User: What surface does this nanobody cover on its target, an isomerase from Megamimivirinae?

Target: MTNTNIFITNINKETINNNNYRKVLYTTKDQQLVVMSLKPHEDIEFEIHHNNDQFIRIEKGKGMALIGKNHENKYLLEDDTCIIIPAGTYHQIINTSDTEYLKLYTIYSPPHHPKNKIDIRKPNESQKGGQNYDDKYHKYKQKYLSLKNKMNSQR

Starting nanobody: QVQLQESGGGLVQAGGSLRLSCAASGRTFGIYVMGWYRQAPGKEREFVATIIFSFYREYADSVKGRFTISRDNAKNTVYLQMNSLKPEDTAVYYCAAIKKPFGEITNEASSMTYWGQGTQVTVSS

Here is the predicted structure of the unmutated complex.
């Protein structure tokens, strides 16, 4: 008999050392563990999960949670903050630091992203209300593949 | 332990502009939210604008598009650029701040921890 379904890690080290925007670490039938790293002012875009609860824990950094369709509730986030976002709740998470990365892990219940997915950079979705350094520096490279936020050619 | 000092008020013609400044001094660690409030004679103090950290901004509906809040974290200073001023903007303007590293924040005056002494803005017809 094997314990191939068991996943054991130091989640603090995994979270702090992750440099991908989003990396799925482990997926079961009922849970999905994901680590994220947000650049200064980067966000988890305003969204809603109709069928998933989402647990988020801040391992390092400063942030803000905007909750509700009109951002009715705002919360400051610091190291060790936990947020549980029930299904059907509009939310946005922002790294509010000018200089440091926001390191967090999250658990979706049930799973939300493809198993083993890695997003090295924030996916190229709509950019409302915020600036994304990787996408905005060069403004403009849109004519090649449908409109993409400005691609970072160099930092 | 934290002092807020406003400047830049004065008398201005309708349609004109003013820029208010508010410098924070003292033990300013943990001040992530700063803002502007105003009180006209006989009225309650009302929200005008807040800035969280250096970039997330909110405005009262009555000033959107005319006023801009900004912040220089290195100087612990917040600014309110007021354009297209109207007589109804006449009020004492107060700088305010929340000293709080974590938890819910609101724009209600009652949630503010520190207040300046106010600066008068008068907009003539």
């Amino acid at each position: 008999m094997t314990n191939t379904n068991i996943f054991i890690t130091n989640i603090n080290k995994e979270t702090i050392n992750n440099n991908n925007y989003r990396k799925v670490l482990y997926t079961t039938k009922d849970q999905q563990l994901v680590v994220m790293s947000l650049k200064p002012h980067e966000d988890i875009e305003f969204e809603i999960h109709h069928n998933n609860d989402q647990f988020i824990r801040i391992e390092k950094g400063k942030g803000m949670a905007l909750i509700g369709k009109n951002h009715e509730n705002k919360y400051l986030l610091e190291d060790d903050t936990c947020i549980i976002i029930p299904a059907g709740t509009y939310h946005q998470i922002i790294n509010t630091s000018d200089t440091e990365y926001l390191k967090l892990y999250t658990i979706y219940s049930p799973p939300h992203h493809p198993k083993n997915k890695i997003d090295i950079r924030k996916p190229n979705e709509s950019q409302k209300g915020g600036q994304n350094y990787d996408d905005k520096y060069h403004k403009y490279k849109q004519k090649y593949l449908s409109l993409k936020n400005k691609m970072n050619s160099q930092r | 332990q934290v002092q807020l000092q406003e400047s830049g008020g004065g008398l201005v013609q309708a349609g004109g502009s003013l820029r208010l400044s508010c410098a924070a001094s003292g033990r300013t660690f943990g001040i992530y939210v700063m803002g502007w409030y105003r009180q006209a004679p006989g009225k309650e103090r009302e929200f005008v604008a807040t800035i969280i950290f250096s970039f997330y901004r909110e405005y009262a509906d009555s000033v959107k598009g005319r006023f801009t809040i900004s912040r220089d974290n290195a100087k612990n200073t917040v600014y309110l650029q007021m354009n297209s001023l109207k007589p109804e903007d006449t009020a004492v303007y107060y700088c305010a701040a929340i000293k709080k590293p974590f938890g819910e924040i609101t724009n209600e005056a009652s949630s503010m921890t520190y207040w300046g002494q106010g600066t008068q803005v008068t907009v003539s017809s």

Reply: It covers a patch of strands and neighboring loops. CDR2 lies over the target's Met64, Leu66 and Ile94, while CDR3 pairs with the backbone of the target strand from Lys74 to Leu76. Numbering runs sequentially along each chain, without an antibody scheme. All structures and binding outcomes here are computed predictions rather than measurements.

User: What does E58A do in CDR2?

Reply: This variant is predicted to bind far more weakly. Binder Glu58 rests against target Lys74 and forms a salt bridge with it. Alanine has neither the charge nor the reach, and no reliable pose emerges, suggesting that the pairing anchors the binder.

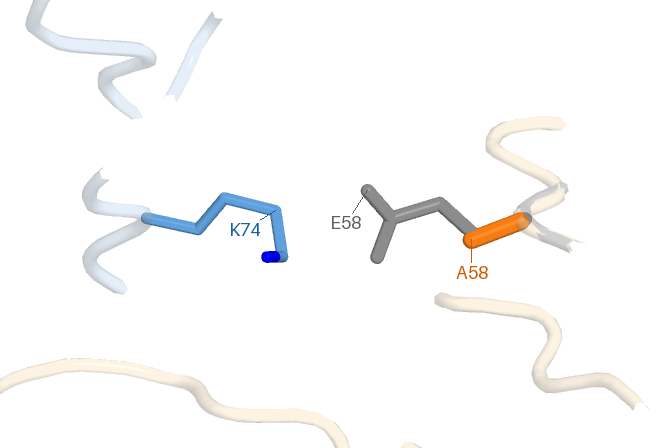
E58A beside target Lys74, with the old side chain gray, the new one orange and target residues blue. Dashes in these pictures mark polar contacts in a single prediction; the text goes by what most predictions agree on, which may be fewer bonds.

User: What about F53A in CDR2 with I105V in CDR3?

Reply: The pair is predicted to bind more tightly and becomes the parent sequence. Ala53 keeps phenylalanine's contact with target Thr96 but gives up Leu76. Val105, like isoleucine, touches target Lys74 and Leu76 and hydrogen-bonds to the Lys74 backbone. The pose shifts, bringing binder Phe55 and Arg57 to target Met151. Neither swap can be credited alone.

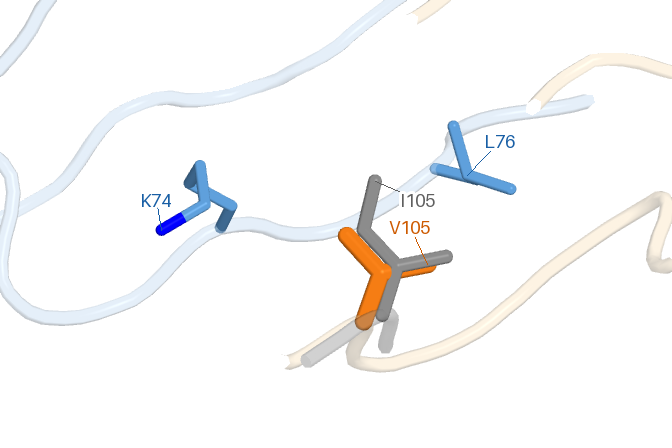
I105V with target Lys74 and Leu76.

User: And E58L with E104L?

Reply: Together they are predicted to be strongly deleterious. Leucine can replace neither Glu58's salt bridge to target Lys74 nor the hydrogen bond from Glu104, in CDR3, to target Asn73. Either loss could explain why the binder has no dependable placement.

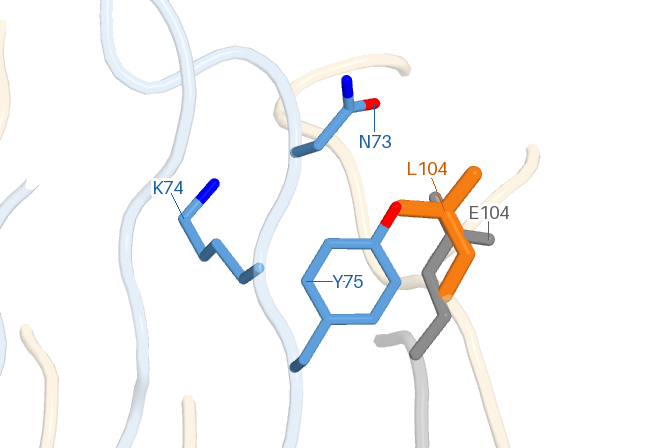
E104L with target Asn73, Lys74 and Tyr75.

User: How does F55Y with E104I fare?

Reply: Much weaker binding is predicted. In CDR2, Tyr55 keeps target His41 and Ile94 but loses Thr96 and Met151. Ile104 still lies against target Tyr75 but cannot hydrogen-bond to Asn73. The binder also moves and sheds contacts elsewhere, so the cost may be spread across the interface.

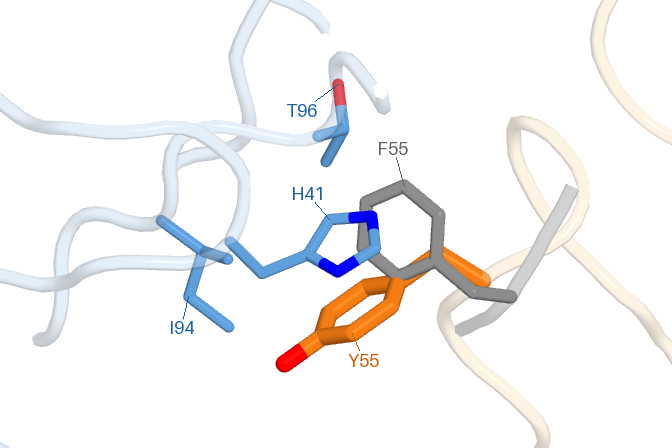
F55Y with target His41, Ile94 and Thr96.

User: What happens with I52E and Y56D in CDR2?

Reply: The variant is predicted to bind far more weakly. Binder Ile52 and Tyr56 both cover target Met64 and Lys74, and the tyrosine also touches Leu66 and hydrogen-bonds to His71. The acids yield no trustworthy pose, plausibly because burying charges on this largely hydrophobic patch is costly, even with lysine nearby.

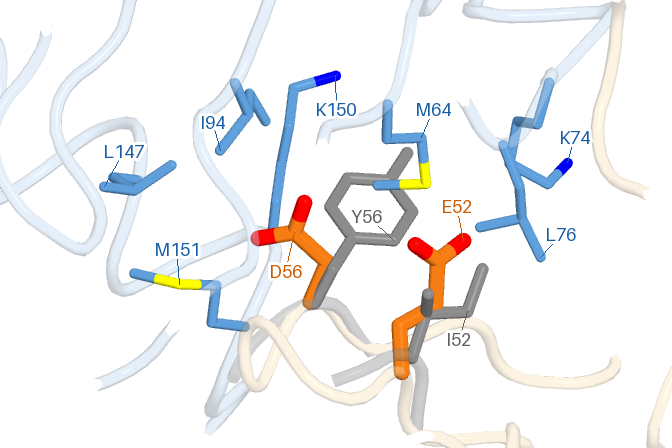
I52E and Y56D amid target residues including Met64, Lys74 and Lys150.

User: And F55H with E104D?

Reply: This pair is predicted to be highly deleterious, and its placement is uncertain. Histidine is more polar than the phenylalanine lying against target Ile94, while aspartate may fall short of target Asn73. Either could be responsible.

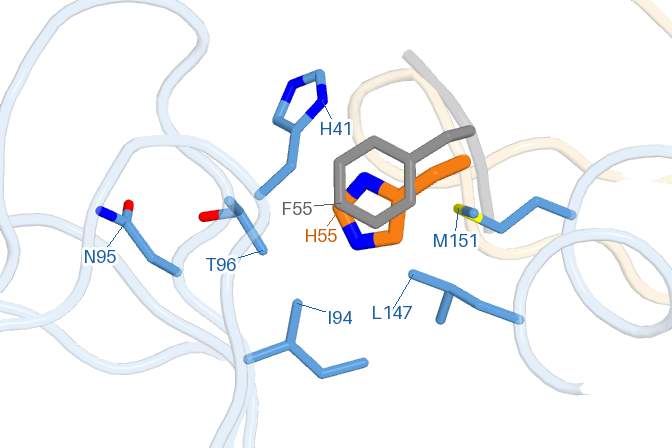
F55H amid target residues including His41, Ile94, Thr96 and Met151.

User: What does P101T do in CDR3?

Reply: It is predicted to be beneficial and joins the parent sequence. Proline only grazes target Leu76, Leu77 and Glu78, whereas threonine hydrogen-bonds to Glu78. The gain could come from that bond or from releasing proline's constraint on the loop.

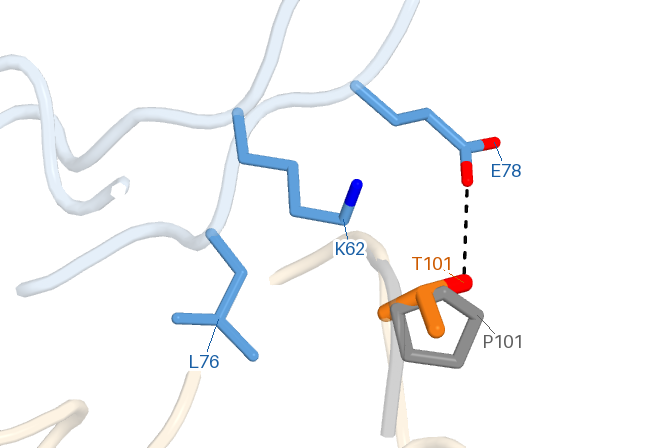
P101T with target Lys62, Leu76 and Glu78.

User: How about S54T in CDR2 with F102K in CDR3?

Reply: Predicted binding is much weaker. Ser54's hydrogen bond to target Asp98 disappears, as does Phe102's packing against target Glu78 and Thr81. In the shifted pose, both replacements hardly meet the target, and the lysine forms no salt bridge with Glu78.

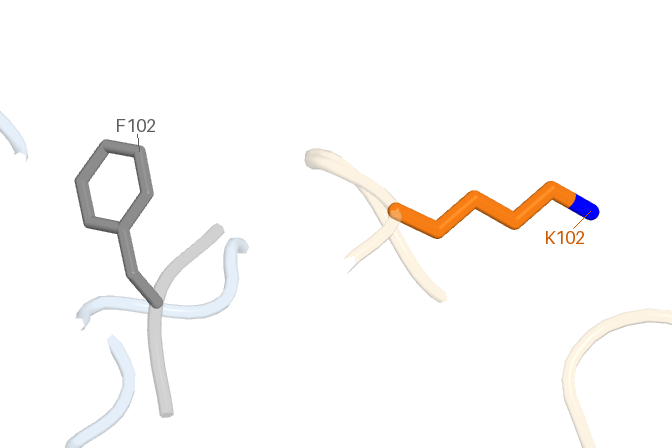
Close-up of the binder's F102K swap.

User: And T101M?

Reply: That swap is predicted to be about neutral, so the parent sequence keeps Thr101. Methionine trades the hydrogen bond to target Glu78 for packing against target Lys62. The contacts may be interchangeable, or removing proline may be what matters.

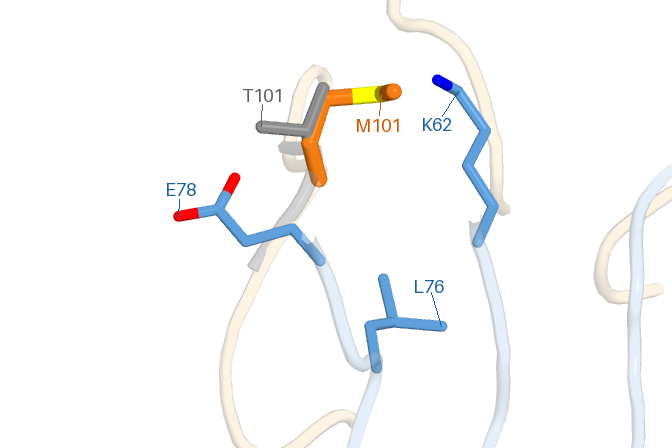
T101M with target Lys62, Leu76 and Glu78.

User: What follows from V105D?

Reply: The variant is predicted to bind much more weakly. Val105 pairs with the backbone of target Lys74 and nestles against Leu76, while aspartate leaves no credible pose. A charge probably suits this nonpolar contact poorly and may disrupt the strand pairing.

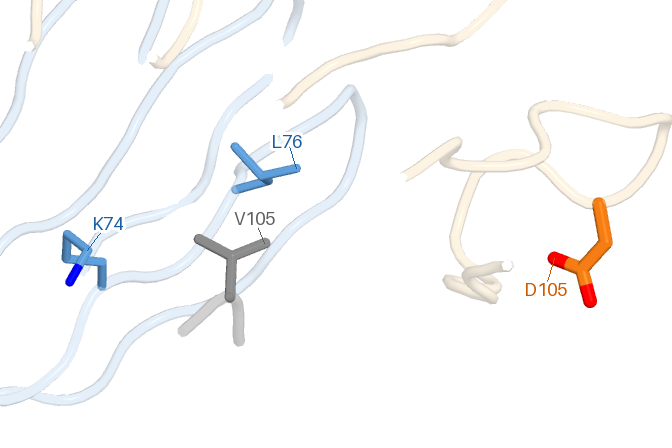
V105D with target Lys74 and Leu76.

User: What about F102H with E104N?

Reply: They are predicted to be strongly deleterious. Asn104 retains target Asn73 and Tyr75 and adds a hydrogen bond to the Lys74 backbone, but His102 loses the snug fit against target Glu78 and Thr81. The binder shifts, breaking Thr101's bond to Glu78 and bringing its Lys100 near the like-charged target Lys62. These costs seem to outweigh the added bond.

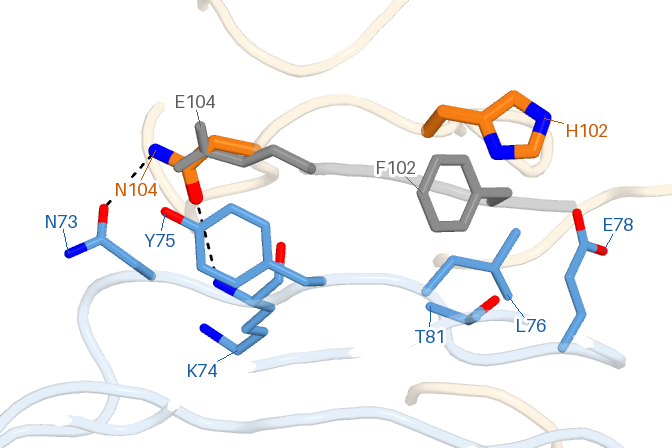
F102H and E104N with target residues including Asn73, Tyr75, Glu78 and Thr81.

User: And F55L with V105Q?

Reply: Far weaker binding is expected, with no convincing pose. Leucine removes the ring beside target His41, Ile94 and Thr96, and glutamine puts a polar group where valine meets target Leu76. The latter echoes V105D, though the two effects cannot be separated.

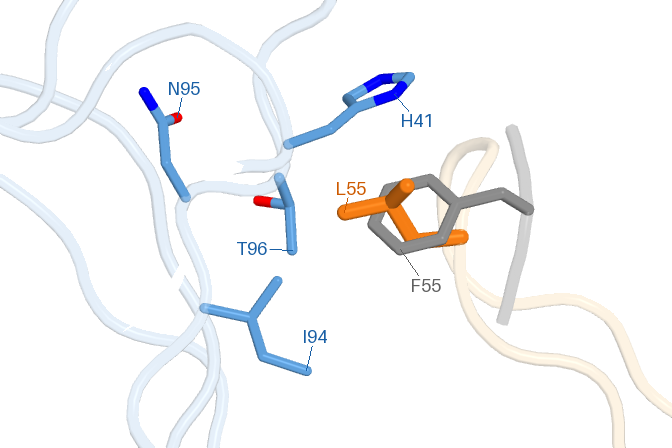
F55L with target His41, Ile94, Asn95 and Thr96.

User: How do F102T and V105W fare?

Reply: This variant is predicted to bind far more weakly. Thr102 replaces aromatic packing with hydrogen bonds to target Thr81 and the Leu76 backbone, still touching Glu78. Trp105 keeps valine's contacts and adds target Met64. The pose shifts, but the contacts do not explain the loss.

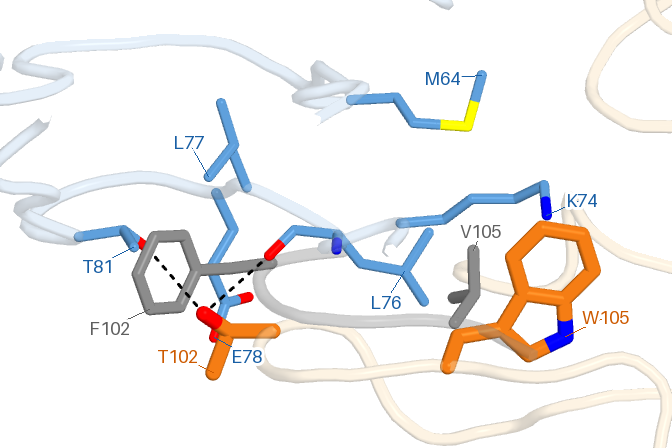
F102T and V105W with target residues including Met64, Leu76, Glu78 and Thr81.

User: What does K100R do in CDR3?

Reply: It is predicted to be deleterious. Both side chains are positive and merely brush target Leu76, while binder Thr101 gains contact with target Lys62. Nothing there clearly accounts for the decline.

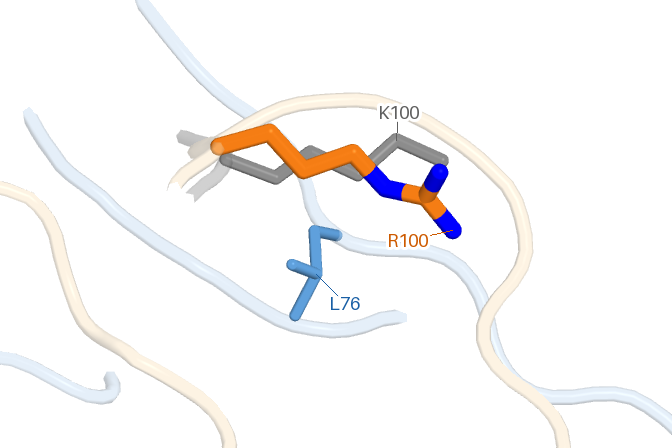
K100R beside target Leu76.

User: And Y32N in CDR1 with F55I?

Reply: The variant is predicted to bind more tightly and becomes the parent sequence. Asn32 stays against target Leu76 but leaves Lys62, and Ile55 holds target His41 and Thr96 but leaves Ile94. The thinner contacts do not explain the gain, though in this combination neither position needs a ring.

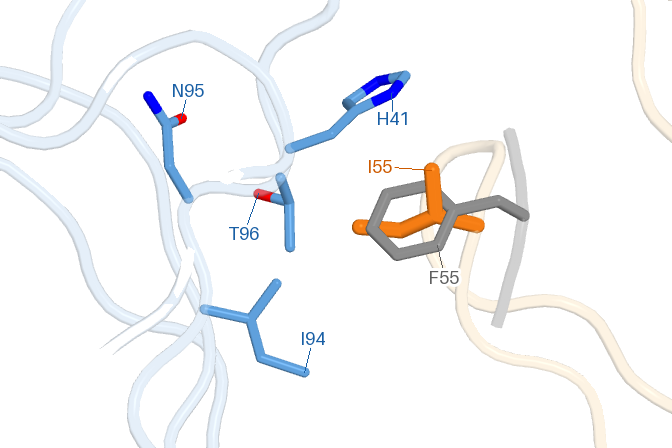
F55I with target His41, Ile94, Asn95 and Thr96.

User: Which design is best overall?

Reply: The one carrying Y32N, F53A, F55I, P101T and I105V, which is predicted to bind far more tightly than the start, with a confidently modeled interface.

Final sequence: QVQLQESGGGLVQAGGSLRLSCAASGRTFGINVMGWYRQAPGKEREFVATIIASIYREYADSVKGRFTISRDNAKNTVYLQMNSLKPEDTAVYYCAAIKKTFGEVTNEASSMTYWGQGTQVTVSS

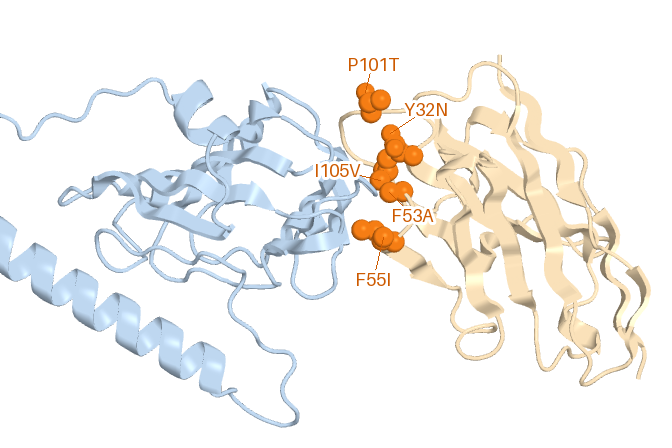
The final complex, with the target pale blue, the binder pale orange and changed side chains as orange spheres.

User: What does this target want from a binder?

Reply: In CDR2, the predictions favor Glu58 paired with target Lys74, hydrophobic Ile52 and Tyr56 over target Met64, and Ser54 bonded to target Asp98. Small Ala53 and branched, nonpolar Ile55 suit the surface around target Thr96.

In CDR3, they favor backbone pairing from Gly103 and a compact, nonpolar Val105 to target Leu76 and Lys74. Around these, they favor Phe102 against target Glu78 and Thr81, Glu104 reaching target Asn73, and threonine or methionine over proline at 101.

Single swaps argue against alanine at binder position 58, aspartate at 105 and arginine at 100. Acids at 52 and 56, and replacements for Phe102 or Glu104, also look best avoided, though that evidence comes only from paired swaps.